# A helical minibinder against N-alpha-acetyltransferase 20

The target is N-alpha-acetyltransferase 20 from jawed vertebrates, and the binder is a helical protein of 81 residues.

Target sequence: MTSLRAFTCDDLFRFNNMCPQYGIPFYLQYLAHWPEYFIVAEAPGGELMGYIMGKAEGSVAREEWHGHVTALSVAPEFRRLGLAAKLMELLEEISEKKGGFFVDLFVRVSNQVAVNMYKQLGYSVYRTVLEYYSASNGEPDEDAYDMRKALSRDSEKKSIIPLPHPVRPEDIE

Starting binder: SLAEEMRRLLARNPSAEEQIAAARAFEARARTSEDRLEARRFILWGQLRLLRAGDPEFIEHAEELVRIFQELEERERKARQ

Predicted complex (target, then binder):
Amino acid sequence: MTSLRAFTCDDLFRFNNMCPQYGIPFYLQYLAHWPEYFIVAEAPGGELMGYIMGKAEGSVAREEWHGHVTALSVAPEFRRLGLAAKLMELLEEISEKKGGFFVDLFVRVSNQVAVNMYKQLGYSVYRTVLEYYSASNGEPDEDAYDMRKALSRDSEKKSIIPLPHPVRPEDIE
Amino acid sequence: SLAEEMRRLLARNPSAEEQIAAARAFEARARTSEDRLEARRFILWGQLRLLRAGDPEFIEHAEELVRIFQELEERERKARQ
């Protein structure tokens, strides 16, 4: 039976295939400021199966207070178990409890598998963010979709009405 | 080297207390500012293992540790100019 629990500083020692996405200082900032949004899935033998890392941000006054998924990762040998959906559900529940209006995330426009997964979880494309993902090796930068799912506080679903024009990364909050 | 000694210690998966004690002993022997920063990094990391995430002391130590990572990265970048 999979165990879902708070991510700890000790888990940074145990990451082999999960931590390389970001440097240790990046993870430390999330542990320091949004520990409740940092959840690890652990197998009965103690192996790390996956994690989700996020934050709460945005203006309450402008009805932009929301949860944000910064990272979601599931180890290859533990895929096809519905773990990604479960981790997303936990972050959405935390965002509901904190009074958020929506949850959002960014995903590469070319990653149609992930885009379709998020749509099945109730997310929709709110806008396109031009050149959000930096390329290496001289390749062009890649656009992101900004995908959103309205929470119960946004009863009229105003937060997910799509914008007609792409934006640049420096123009988003 | 001091960095090698620390790597060997961490490979044994020590307790937070063992890590802190060893890193303080290494700090006392450090001869360069880089070695002192390395020792300080492992002391702070060990202290974070004993603290509750989100508490004021955890935040203070985590922010200091992030600054040390940034300083070491900056020194490496300058060394390659």

All structures and binding outcomes here are computer predictions, not measurements.

The starting design rests two helices on the target. From binder helix 3, Trp45 lies against target Phe13 and Ile24, and Leu48 against Cys9, while Arg49 covers Phe13 and forms a salt bridge with Asp10. From helix 4, Phe58, Ile59, Leu65, Val66 and Phe69 spread over target Ile24, Pro25, Leu28, Gln29, Leu31 and Ala32, and Glu63 hydrogen-bonds to target His33. Each variant changes the running best, initially this design.

## Around target Asp10 and Phe13, and the binder loop

The Arg49Met variant is predicted to bind less well than the running best. Methionine only grazes target Asp10, giving up both the salt bridge and the contact with Phe13. The loss probably reflects arginine's double service as a positive charge and a long packing surface.

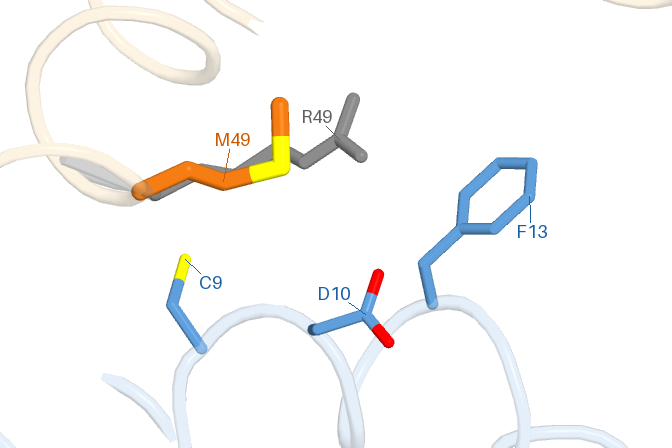
Arg49Met beside target Cys9, Asp10 and Phe13, with the old side chain gray, the new one orange and target residues blue. These views use one predicted model apiece and draw its polar contacts as dashes; the text follows the consensus of the predictions, so the two can differ.

Benchmarked against the running best, Gly54Glu ranks lower for predicted binding. The loop glycine skims target Leu31, Ala32 and Pro35, whereas glutamate finds no lasting partner. Binder Glu63 also loses its hydrogen bond. Glycine's small size and backbone freedom may help this loop approach the target.

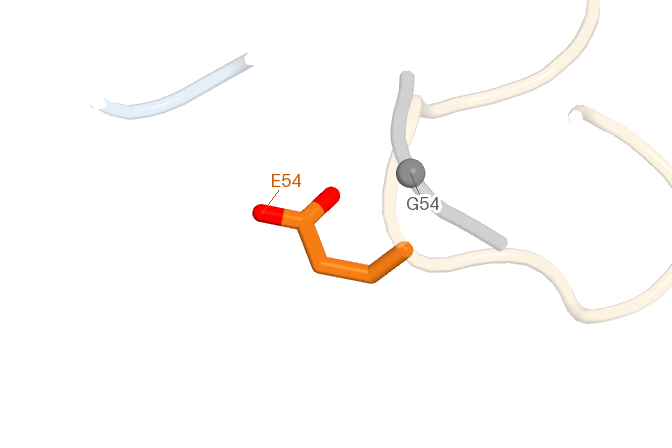
Gly54Glu, with the old binder laid onto the new pose and no target residue near enough to draw.

The computed effect of Leu10Trp on binding is neutral. The larger side chain in helix 1 turns a glancing contact with target Phe13 into full packing, but binder Trp45 loses its hold on that ring. One contact seems to replace another, and Leu10 stays.

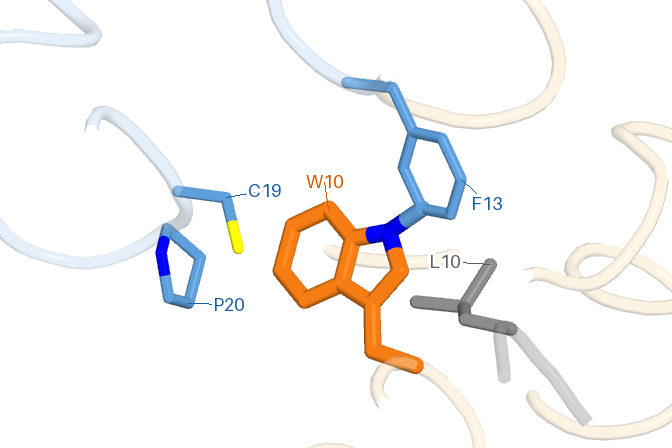
Leu10Trp with target Phe13, Cys19 and Pro20.

## The aromatic side chains

With Trp45Phe and Phe58Leu together, the binder is a far weaker predicted hit than the running best. Phe45 keeps target Phe13 but trades Ile24 for Cys9 and Leu12. Leu58 merely brushes Leu31, where phenylalanine covered both Leu31 and Ala32. Both changes shrink a hydrophobic side chain, and their shares of the loss cannot be separated.

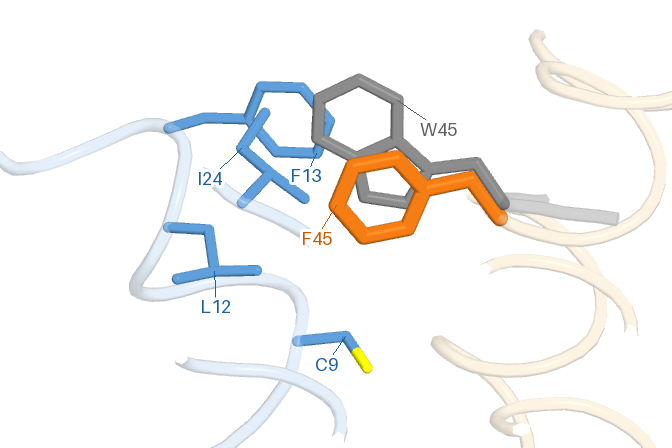
Trp45Phe with target Cys9, Leu12, Phe13 and Ile24.

Phe69Val weakens the predicted affinity. The short valine in helix 4 still meets target Pro25 but no longer reaches Ile24. New contacts elsewhere, with target Leu28 and Leu31, do not compensate, which suggests that the ring's broad surface is useful here.

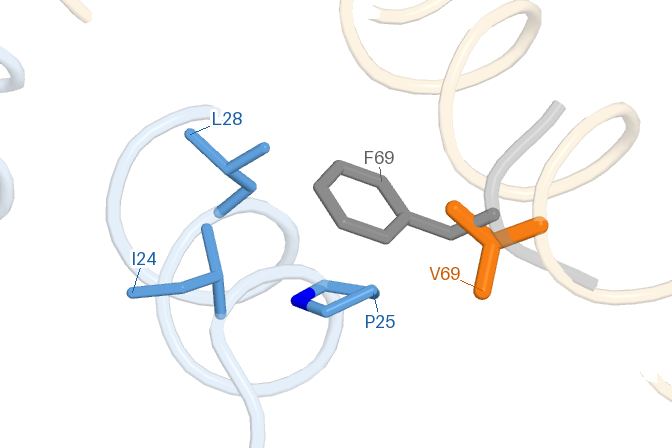
Phe69Val with target Ile24, Pro25 and Leu28.

## The loop and the face of helix 4

With Asp55Ser, the modelled interaction is reinforced, and this variant becomes the running best. Neither side chain holds a steady contact with the target. Nearby, however, binder Ala53 settles against target Leu31, and Gly54 forms a backbone-to-backbone hydrogen bond with it. Binder Pro14 also meets target Phe13, while Glu63 loses its bond to His33. Serine may let the loop seat better, although the same loop contacts appear with Phe69Val and so cannot guarantee a gain.

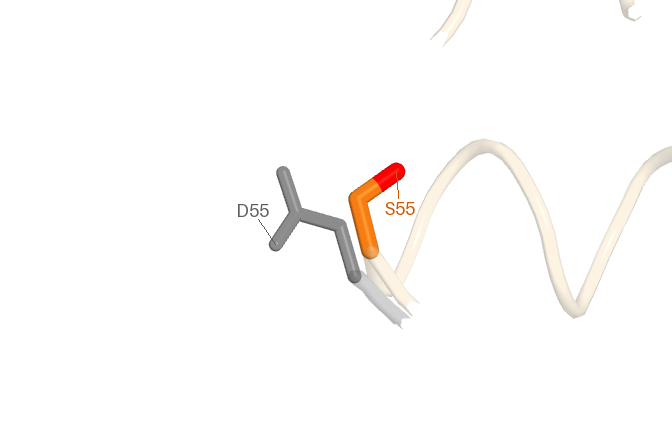
Asp55Ser, with no target residue near enough to draw.

The Gln70Tyr variant's predicted binding parallels that of the running best. Tyrosine reaches target Pro25 from a helix 4 position that had no stable contact, but packing lapses at target Cys9, Phe13 and Leu31. The gain and losses may cancel, and Gln70 is retained.

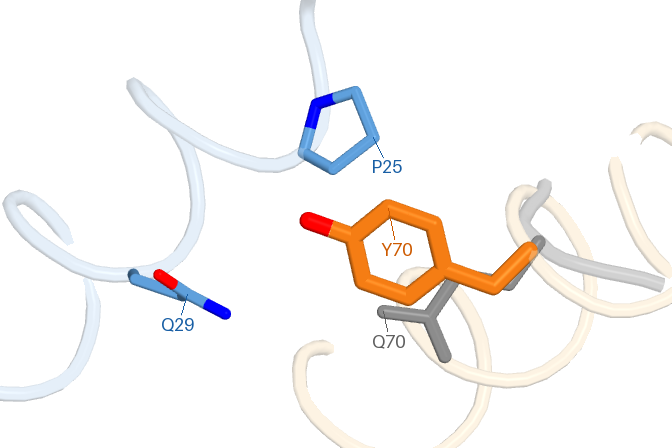
Gln70Tyr with target Pro25 and Gln29.

Set against the running best, Asn13Asp with Ala62Trp ranks far lower for predicted binding. Binder Asp13, in a loop, loses asparagine's faint contact with target Phe13. Where Ala62 only skimmed target Ala32, tryptophan touches Leu28, Gln29, Ala32 and His33 and hydrogen-bonds to the Pro25 backbone. Yet binder Leu48, Leu65 and Val66 each lose a contact. The bulky ring may wedge the surfaces apart, though the new charge at position 13 could also contribute.

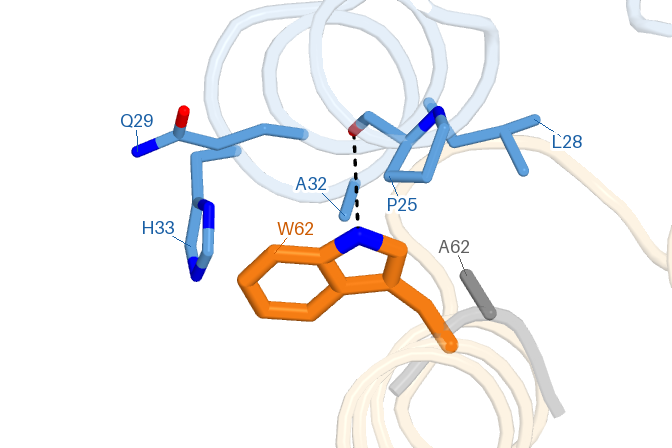
Ala62Trp with target Pro25, Leu28, Gln29, Ala32 and His33.

The predicted effect of Gln19His with Val66Trp is an improvement, and both changes are carried forward. Binder position 19, in helix 2, only grazes target Phe13 before and after. Val66 lay on target Pro25 and Leu28, whereas tryptophan spans Pro25, Phe26 and Gln29. Binder Ala62 gains a backbone hydrogen bond to Gln29, Glu63 regains His33, and Leu48 shifts from Cys9 to Leu28, although Phe69 lets go of Ile24 and Pro14 of Phe13. The broad indole is a plausible source of the gain, but neither change is tested alone.

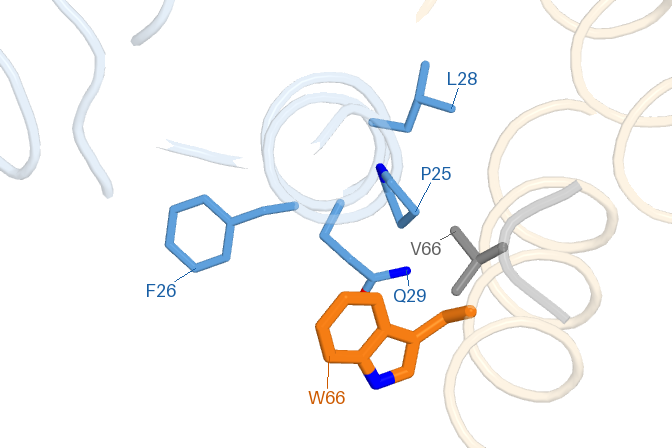
Val66Trp with target Pro25, Phe26, Leu28 and Gln29.

With Ala53Pro, the binder is a predicted hit comparable to the running best. Proline sits against target Leu31 just as alanine does. The loop apparently tolerates the stiffer residue without profiting from it, so Ala53 remains.

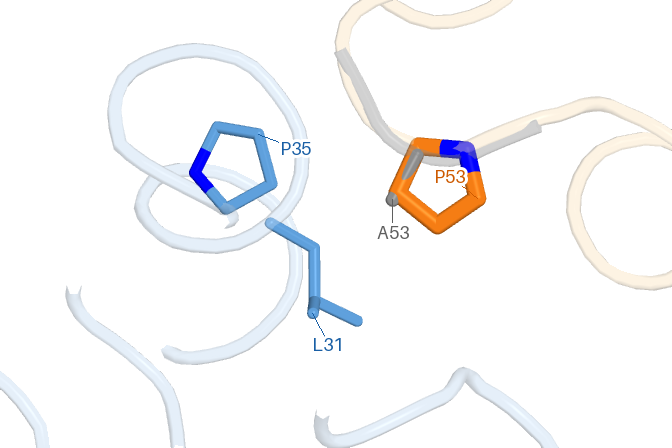
Ala53Pro with target Leu31 and Pro35.

## The polar contacts

Arg49Tyr sharply weakens the predicted affinity. In the running best, arginine lies across target Cys9 and Phe13 and pairs with Asp10. With tyrosine, the binder cannot be placed reliably, so its contacts are unknown. Like methionine, tyrosine lacks a positive charge, and its rigid ring may also fit poorly.

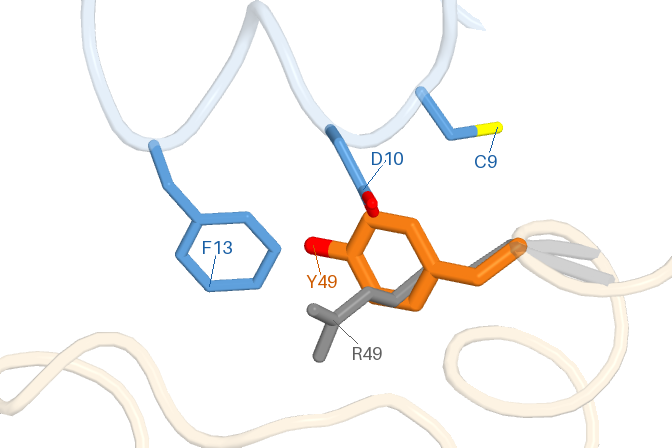
Arg49Tyr, with the variant laid onto the earlier design's pose, beside target Cys9, Asp10 and Phe13.

Glu63Asp strengthens the modelled interaction and gives the new running best. Glutamate hydrogen-bonds only to target His33, while aspartate bonds to both Gln29 and His33. The charge is unchanged, so the shorter, less flexible side chain probably positions its carboxylate better between the two.

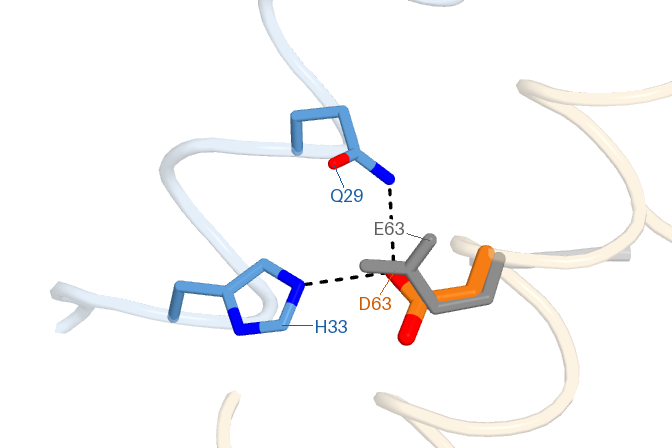
Glu63Asp with target Gln29 and His33.

## Where helices 3 and 4 meet the target

The Phe58Asp variant is predicted to fall far short of the running best in binding. The ring's packing on target Leu31 and Ala32 dwindles to a faint touch on Ala32, and binder Ala53 and Gly54 lose Leu31 as well. A charge is likely to be costly on this nonpolar patch. The earlier variant containing Leu58 is also consistent with a need for a large ring.

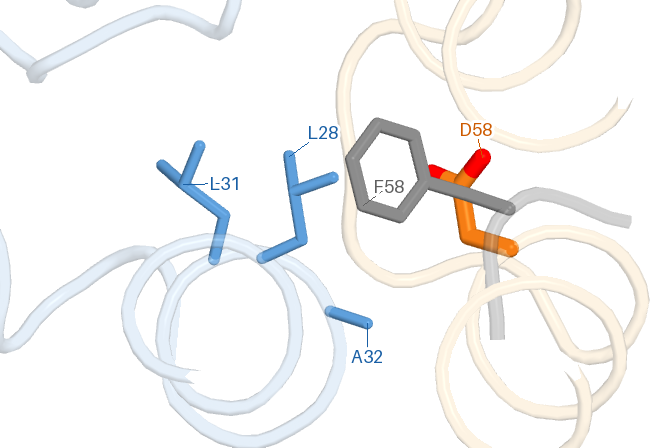
Phe58Asp with target Leu28, Leu31 and Ala32.

Compared with the running best, Leu48Phe with Ala62Pro ranks far lower for predicted binding. Beforehand, Leu48 rests on target Leu28 and the Ala62 backbone bonds to Gln29. Afterwards no dependable arrangement emerges. Proline could distort helix 4 and phenylalanine could crowd the interface, but the pair does not reveal which matters.

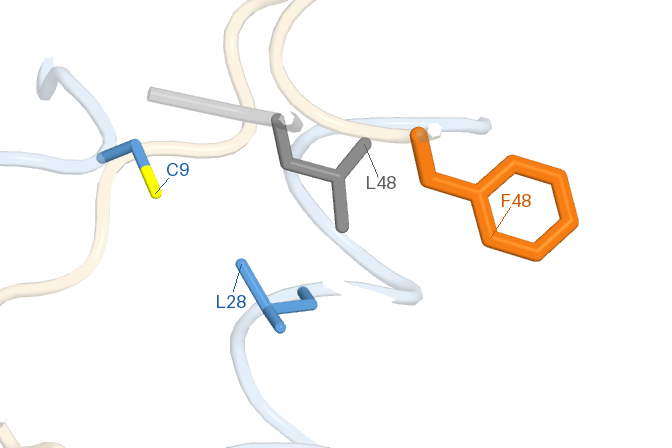
Leu48Phe, with the variant laid onto the earlier design's pose, beside target Cys9 and Leu28.

The computed effect of Arg49Lys with Asp63Thr on binding is a large reduction. The changes alter both the salt bridge partner of target Asp10 and the hydrogen-bond partner of Gln29 and His33, and the modelled complex is too uncertain to interpret. Lysine keeps the charge but lacks arginine's flat guanidinium group, while threonine removes the carboxylate. Either or both could be responsible.

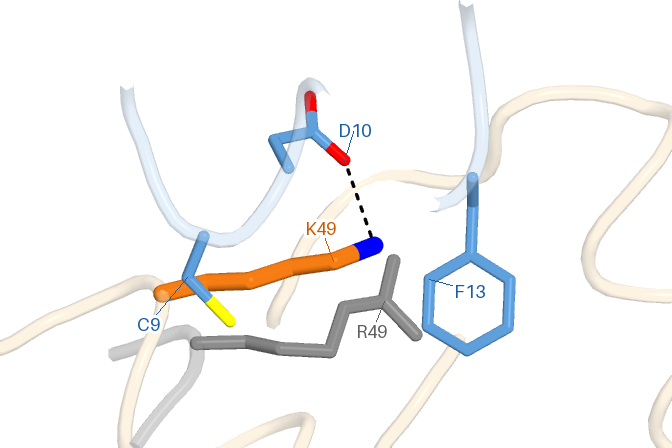
Arg49Lys with target Cys9, Asp10 and Phe13.

Leu48Val leaves the predicted affinity about as it is. Valine still meets target Leu28, and binder Ala62 replaces Leu65 against that same residue. A smaller aliphatic side chain seems sufficient but offers no advantage, so Leu48 stays.

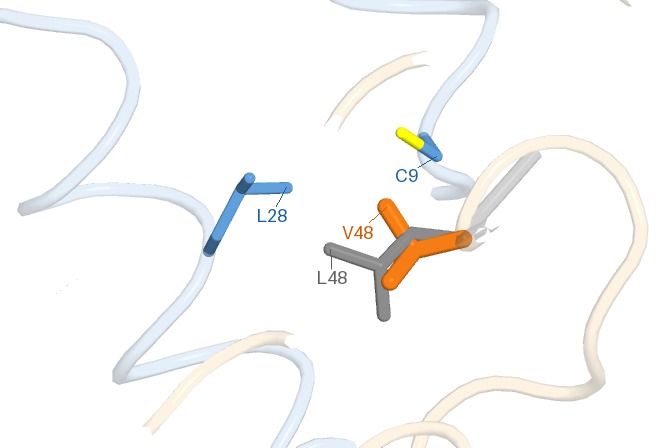
Leu48Val with target Cys9 and Leu28.

## The whole interface

The best design overall carries Gln19His, Asp55Ser, Glu63Asp and Val66Trp. It is predicted to bind far better than the starting design, with a confidently modelled interface.

Final binder: SLAEEMRRLLARNPSAEEHIAAARAFEARARTSEDRLEARRFILWGQLRLLRAGSPEFIEHADELWRIFQELEERERKARQ

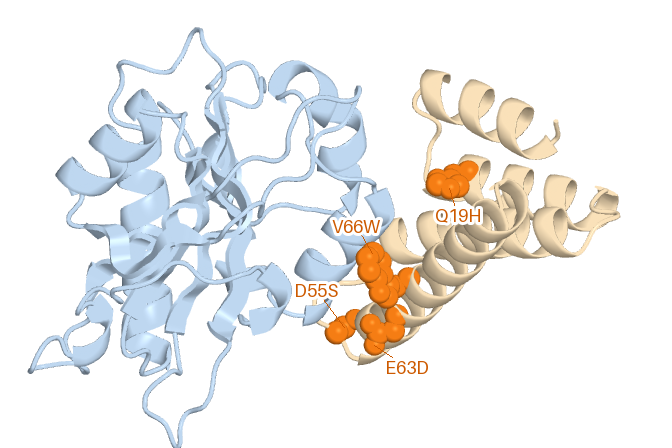
The final complex, with the target pale blue, the binder pale orange and the side chains that differ from the start as orange spheres.

The predictions favor a hydrophobic face supported by well-placed polar groups. Binder Phe58 covers target Leu31 and Ala32, Phe69 meets Pro25, and a modest aliphatic residue at binder position 48 serves for Leu28. Trp45, on target Phe13 and Ile24, and Trp66, on Pro25, Phe26 and Gln29, also appear favored, though their evidence comes from paired changes. The preferred polar residues are Arg49 for target Asp10 and Asp63 for Gln29 and His33. In the binder loop, Gly54 and Ser55 accompany a backbone hydrogen bond to target Leu31.

The predictions argue against replacing Arg49, shrinking the interface aromatics, or placing acidic residues at binder positions 54, 55 and 58. More tentatively, they discourage bulk or proline at position 62. Added contacts, as with Trp10 and Tyr70, bring no predicted benefit when existing ones are lost in exchange.